# Editing an antibody Fv against a DUF4864 protein

The Fv covered a mixed surface on a DUF4864 domain-containing protein from Rhodobacterales: helices and neighbouring strands carrying aromatic and aliphatic side chains, with some charged residues among them.

Target: MRLIPALLLTLTLALPRPVWAEPEAVKQVIRDQIAAFQVDDFTTAFGYATDKIQGLFGTPQNFGQMVQRGYPMVWRPTALTFLSTKDHPGGVVQSIEVQDRKGRRYVLDYLVLDTDAGWRIDGVFLRPPSDVGV

Starting Fv: VH: QVQLVQSGAEVKKPGASVKVSCKAFGYDFSSFHIHWVRQAPGQGLEWVGWIYPYNGETNYAQKFQGRVTMTRDTSISTAYMELSRLRSDDTAVYYCARLEFFTQSLRIWGQGTMVTVSS VL: DIQMTQSPSSVSASVGDRVTIACRASESFISILNWYQQRPGKAPQLLIYAFSFLESGVPSRFSGSGSGTDFTLTINSLQPEDFATYYCQQSLGLILTFGGGTKLEIK

In silico complex, binder last:
Amino acid sequence: MRLIPALLLTLTLALPRPVWAEPEAVKQVIRDQIAAFQVDDFTTAFGYATDKIQGLFGTPQNFGQMVQRGYPMVWRPTALTFLSTKDHPGGVVQSIEVQDRKGRRYVLDYLVLDTDAGWRIDGVFLRPPSDVGV
Amino acid sequence: QVQLVQSGAEVKKPGASVKVSCKAFGYDFSSFHIHWVRQAPGQGLEWVGWIYPYNGETNYAQKFQGRVTMTRDTSISTAYMELSRLRSDDTAVYYCARLEFFTQSLRIWGQGTMVTVSS
Amino acid sequence: DIQMTQSPSSVSASVGDRVTIACRASESFISILNWYQQRPGKAPQLLIYAFSFLESGVPSRFSGSGSGTDFTLTINSLQPEDFATYYCQQSLGLILTFGGGTKLEIK
């Protein structure tokens, strides 16, 4: 039996989403931004950043170049794993692990805020590599 | 206006402790890490550590581990750095600064607190 | 442990000169690089963030460039207020590392 459109469930009047849905929404924003980077769609990737971040870089092209220089492991990762989530005022800090094309692993922390326009990325920083001496 | 205001200069003898305060104005104190950076006379900038006022988490440079304690009082928007067992080479200006998370830069600095350690 | 090496440690220059200050990281792509200016007796001030972006109020004669491990700060047409000490800085895991500084002195 194949897909049949249902007449039910059509009238979703907009109630605010419950707070307990935030972990999946946050992860989806991060997935979507990284997917945009994979195809060099910097306009879409820029749209997932907060207005503050957009103001710092001015254009999607400037933002994309900054990411390529400072965070290349999230520009073209070959693997993505979500780790812990921590509370932060106005949002969360979501940890992720990514793998680059050379097989190196990186852990990053994403600051994601619950804005009037939806969840948006307000910061990213790279944790020190635990197995590499300096 | 966003600013950090530090406590005044201190003169201490070797072996004593010093506690420097850093009061935040004009922003949500809990939302930003406070970093401490020191500068000995005629020398460069040296990172001491940070505190995250939201939960009190700290991270100290290995050089200061066991001698530095960073605390905060969120009710008065104030961070503290205490350095114990002072020696003459701890003579420095101690700065607090607010981290801008995305750029990983220190945009807002306190005015500095001179700590002089002499016998 | 990431080390930031600045060169030169000092430079003498005249008003109107072009000055270039180098900063080298011990590893090739760890994080964002920032630049600070410190005038005598004052706290450091953020000058350039994220490699090449000027902080608000910073004149266009300042520019940042570089990639990999090698970064530069350039001051075109040096002005009297530019005589200061300059520091580069990177962050890894919120551990900040400053370069040793470059003191720019009037000739």

All structures here were predicted, and every binding verdict was computed from them rather than measured. H: and L: mark the binder's heavy and light chains, and unprefixed residues belong to the target. Numbering is sequential along each chain.

## L:F51E

With L:F51E introduced, the predicted verdict for binding was impairment. In CDR-L2, L:F51 had rested against R69 and G70. Glutamate formed a salt bridge with R69, and L:I32 reached M66. However, the backbone hydrogen bonds from L:G66 to R69 and L:G93 to L126 disappeared, as did L:L92's packing on L126. The new charge pair apparently did not repay those losses, and the starting Fv remained the current lead.

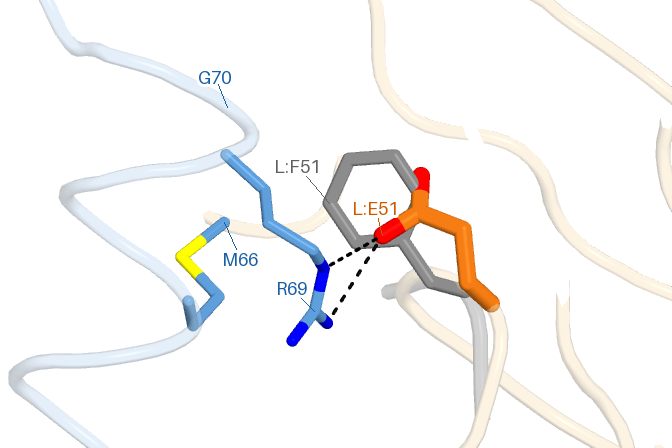
L:F51E beside M66, R69 and G70, with the old side chain gray, the new one orange and target residues blue. Only one of the repeated predictions is pictured each time, with dashes for its possible hydrogen bonds; the text follows the consensus of the predictions, so the two can differ.

## L:Y49T

When the binder took on L:Y49T, its modelled engagement was about preserved. This framework tyrosine had lain against L56 and hydrogen-bonded to its backbone, whereas threonine only grazed it. L:I32 and L:A50 both picked up M66, which may have compensated. The edit was not kept.

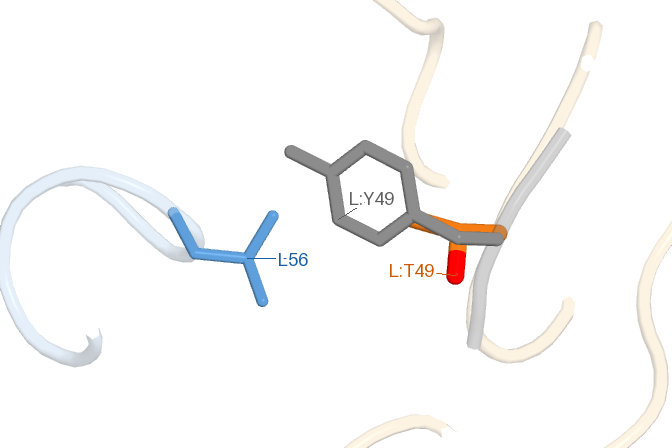
L:Y49T next to L56.

## L:F53S

The L:F53S candidate, built from the current lead, was predicted to be a far weaker binder. The CDR-L2 phenylalanine had sat against F57 and N62 on the helical surface. With serine, the complex could not be modelled reliably, leaving no new contacts to interpret. A small polar group probably could not replace the ring's broad contact, and the edit was dropped.

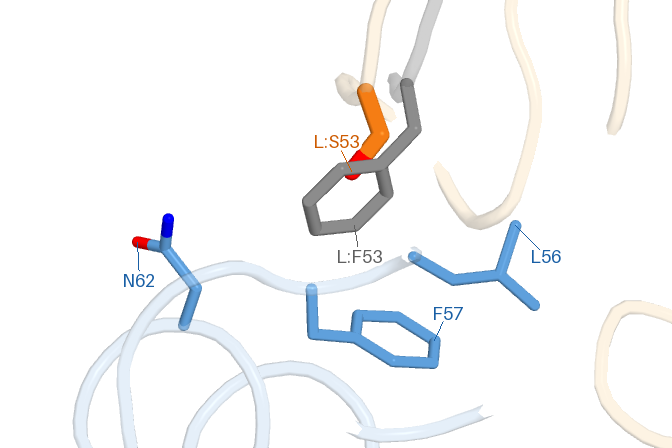
L:F53S with L56, F57 and N62.

## L:I95R

In the model, L:I95R appeared to leave the Fv better at binding. Neither residue at this CDR-L3 position held a consistent target contact. In CDR-H3, though, H:Q104 gained hydrogen bonds to Y71 and the V124 backbone, while H:F101 lost G123. The benefit was presumably indirect, perhaps through how the loops settled together. This candidate became the current lead.

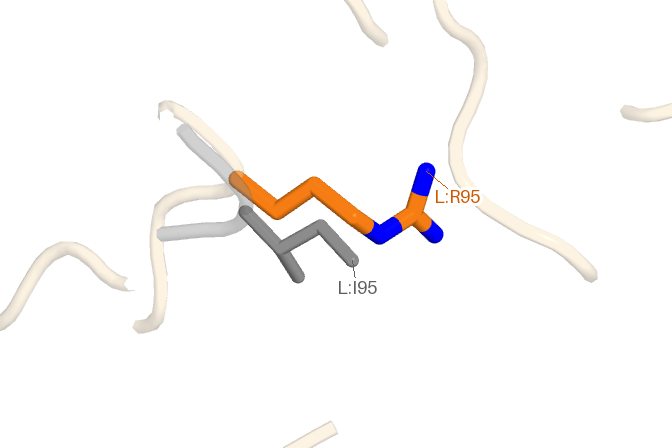
L:I95R, with no target residue near enough to draw.

## H:E57L

For H:E57L, the computed verdict was weaker binding. The CDR-H2 glutamate had only brushed K86, and leucine found no lasting partner. Losing a loose attraction to the lysine could have mattered, but the contacts did not settle the cause. Glutamate stayed.

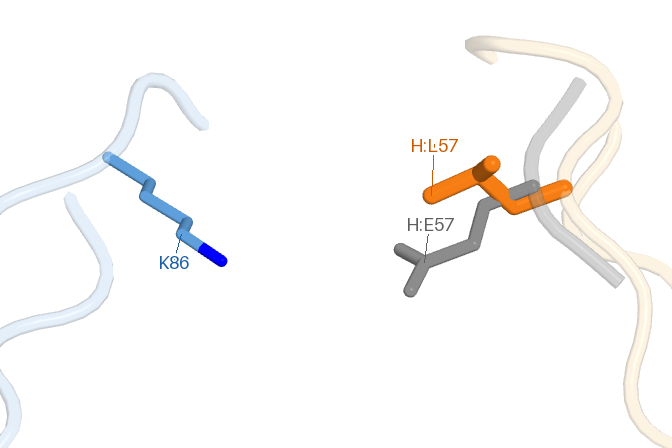
H:E57L near K86.

## H:Y54N

Once the binder carried H:Y54N, its expected engagement was severely impaired. This CDR-H2 tyrosine had covered D87 and P89, and the asparagine candidate had no trustworthy placement on the target. Aromatic rings pack well against proline, so the shorter amide plausibly removed an anchor. Tyrosine was retained.

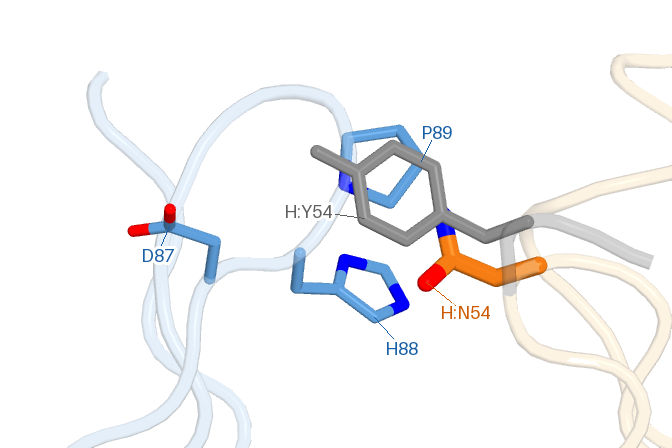
H:Y54N with D87, H88 and P89.

## L:E55Q

Made from the current lead, the L:E55Q candidate was predicted to be neither clearly stronger nor weaker. This CDR-L2 position had no persistent target contact as either acid or amide, so removing the charge seemed to matter little. The current lead was unchanged.

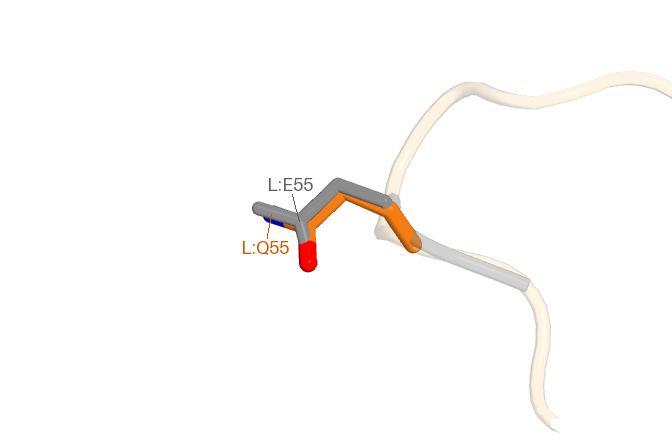
L:E55Q, with no target residue within drawing range.

## L:L94F

L:L94F appeared to leave the modelled Fv worse at binding. In CDR-L3, leucine and phenylalanine both met F125, so the ring added no new partner. Meanwhile, H:Q104 lost its hydrogen bond to the V124 backbone. The extra bulk may have disturbed the fit along this strand, and leucine was kept.

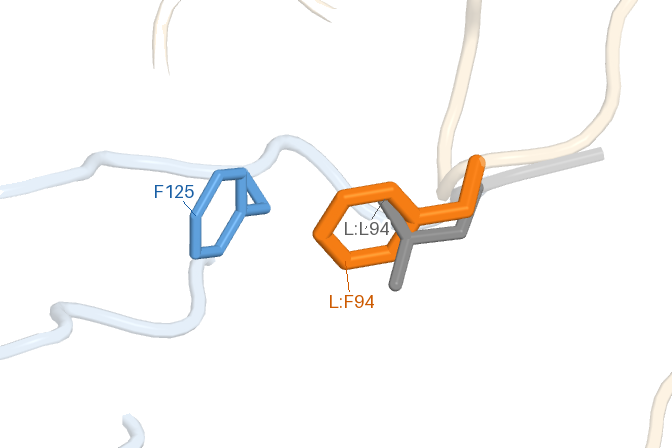
L:L94F beside F125.

## H:F32Y

Introducing H:F32Y brought a predicted improvement in binding. The CDR-H1 phenylalanine had made no stable contact, and tyrosine only skimmed K52. Elsewhere, the H:F102 backbone gained a hydrogen bond to Y71 and L:I30 settled onto G70 and P72, although H:Q104 lost its bond to V124. Changes across both chains suggested a shift in how the Fv sat. The edit was carried forward.

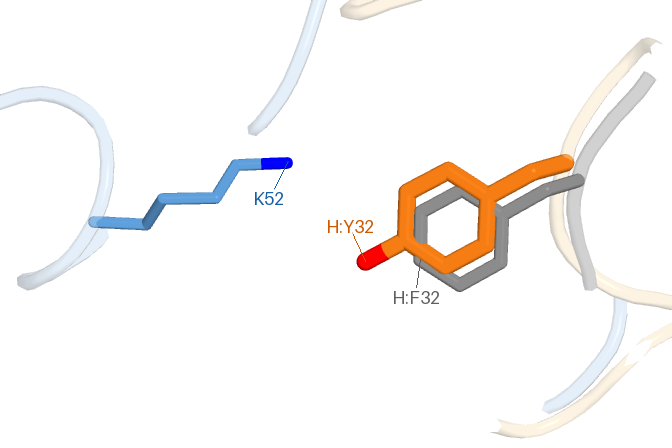
H:F32Y near K52.

## L:G93S

With L:G93S, the binder's engagement was predicted to suffer. The CDR-L3 glycine had made a backbone-to-backbone hydrogen bond with L126. Serine leaned on P128 instead, and no replacement bond appeared. Giving up that hold on the strand was the likely cost, and the edit was discarded.

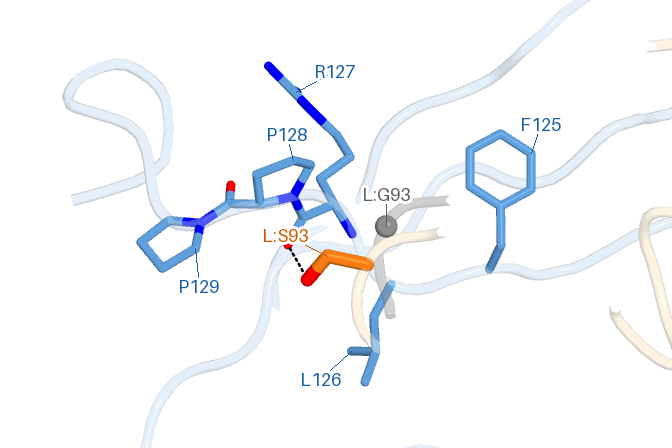
L:G93S alongside the stretch from F125 to P129.

## H:E100W

The H:E100W candidate was computed to bind more weakly than the current lead. In CDR-H3, glutamate had formed a salt bridge with K52. Tryptophan lay against K52 and L56 but offered the lysine no countercharge. Nonpolar contact seemed a poor substitute here, so glutamate remained.

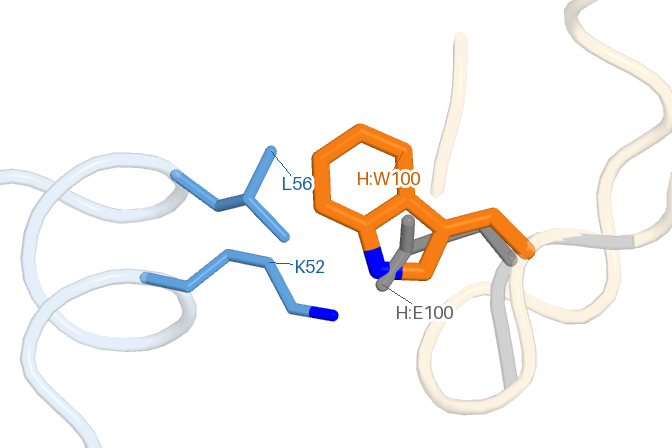
H:E100W with K52 and L56.

## L:G93T

In the model, L:G93T left the Fv better at binding. Like serine, threonine gave up glycine's backbone bond to L126. This time the side chain packed against L126, and neighbouring L:L92 took over the backbone pairing while also reaching Y71. L:I30 lost G70. Threonine's extra methyl group and branched shape may have favored a loop arrangement that still held the strand. This became the current lead.

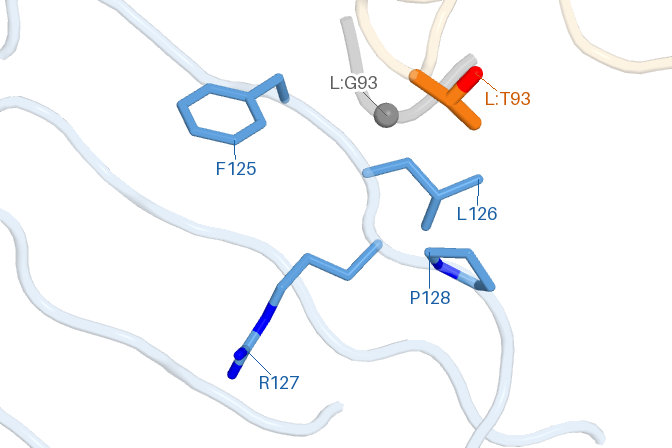
L:G93T alongside F125, L126, R127 and P128.

## H:E100D

With H:E100D in place, the predicted verdict was impaired binding. Glutamate had both packed against K52 and paired with its charge, while aspartate made only glancing contact with K52 and L56. Being one methylene shorter, it probably lacked the reach, and it was not adopted. Together with the tryptophan result, this suggested that both charge and length mattered.

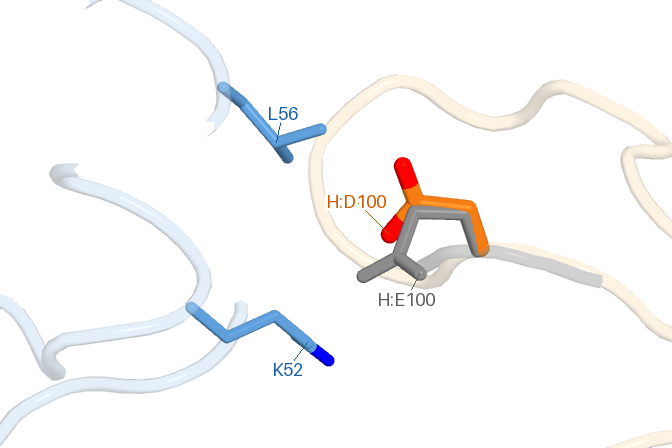
H:E100D with K52 and L56.

## L:L94Y

When the binder took on L:L94Y, its computed engagement weakened. Tyrosine kept leucine's contact with F125 and added packing and a hydrogen bond with D109, while H:F101 gained G123 and V124. However, L:L92 lost its contacts with Y71 and L126, including the backbone bond. As with phenylalanine, a ring here coincided with a lost hydrogen bond to this strand, hinting at crowding. Leucine stayed.

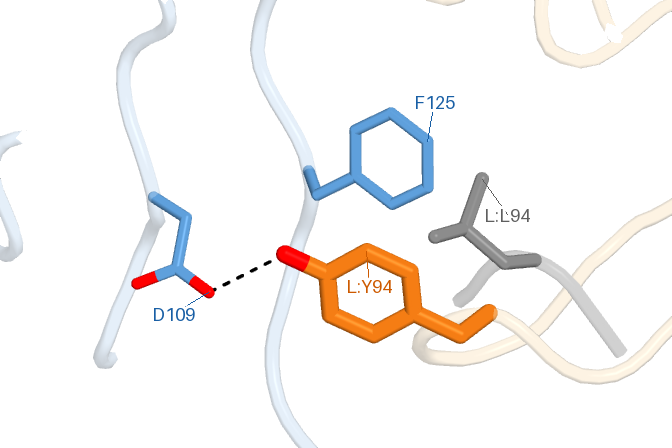
L:L94Y with D109 and F125.

## H:F101Y + H:R107D + L:E55Q

Built from the current lead, the H:F101Y + H:R107D + L:E55Q candidate was predicted to be the stronger binder. In CDR-H3, H:Y101 kept phenylalanine's contact with L111 and added F125. H:R107 had just brushed L56, whereas H:D107 had no regular partner, and L:Q55 likewise lacked one, as had the glutamate before it.

Aromatic packing on F125 may have helped, as may the altered charges, but no single edit could be credited. L:E55Q had been about neutral alone on an earlier lead, and the heavy-chain edits were never separated. All three were kept.

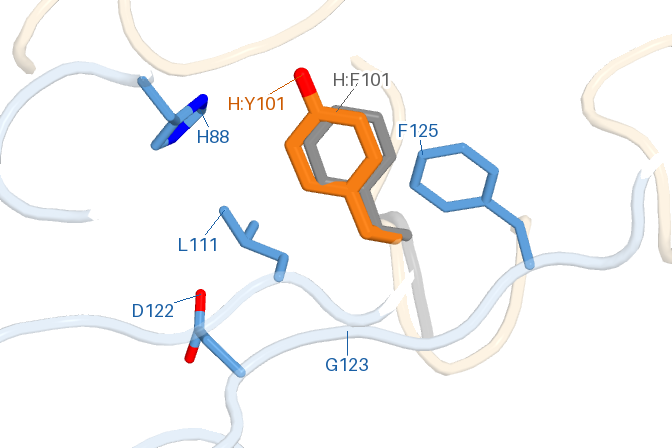
H:F101Y among H88, L111, D122, G123 and F125.

## L:A50V

L:A50V appeared to leave the modelled Fv far worse at binding. In CDR-L2, alanine and valine both contacted F57 and M66. With valine, though, packing was lost between H:F102 and Y71, L:I30 and P72, and L:I32 and M66. The branched side chain may have acted as a wedge in a snug site, lifting nearby loops. Alanine was retained.

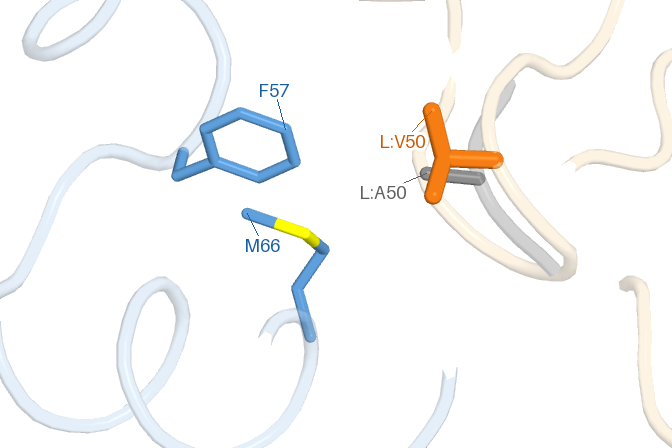
L:A50V against F57 and M66.

## The accumulated edits

The best design overall carried H:F32Y + H:F101Y + H:R107D + L:E55Q + L:G93T + L:I95R. It was predicted to bind far better than the starting Fv, with a confidently modelled interface.

Final Fv: VH: QVQLVQSGAEVKKPGASVKVSCKAFGYDFSSYHIHWVRQAPGQGLEWVGWIYPYNGETNYAQKFQGRVTMTRDTSISTAYMELSRLRSDDTAVYYCARLEYFTQSLDIWGQGTMVTVSS VL: DIQMTQSPSSVSASVGDRVTIACRASESFISILNWYQQRPGKAPQLLIYAFSFLQSGVPSRFSGSGSGTDFTLTINSLQPEDFATYYCQQSLTLRLTFGGGTKLEIK

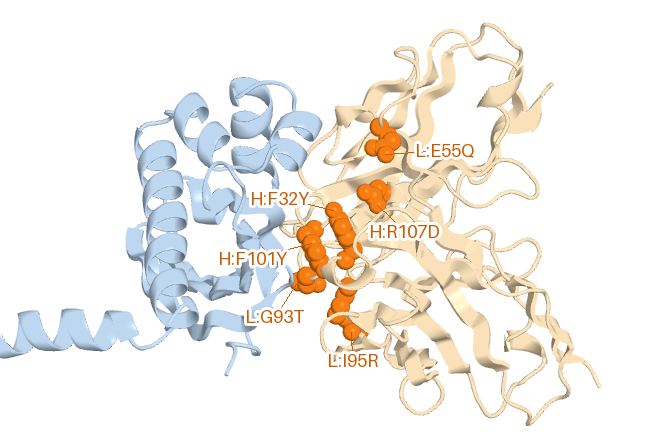
The final complex, with the target pale blue, the binder pale orange and side chains that differ from the start as orange spheres.

## What this target wanted

The predictions favored an aromatic-rich interface. H:F102, which was never edited, spanned I53, F57, F63, M66, Y71, G123 and V124. H:Y52 and H:Y54 covered the D87 to P89 stretch, H:Y101 met L111 and F125, and L:I30 and L:I32 lay over the region from M66 to M73. Rings were preferred to the polar replacements tried at L:F51 and especially at L:F53 and H:Y54, while L:Y49 was more forgiving.

Elsewhere, the models favored precise sizes: a small alanine at L:A50 against F57 and M66, a full-length acid at H:E100 for K52, and leucine rather than a ring at L:L94. Threonine at L:T93 did best of the residues tried there, with L:L92 supplying the backbone bond to L126. L:R95 and H:Y32 were favored too, despite little direct contact.

The predictions argued against stripping the anchoring rings, adding bulk at snug sites, shortening or removing the acid facing K52, and accepting a new side-chain contact at the cost of backbone pairing with L126.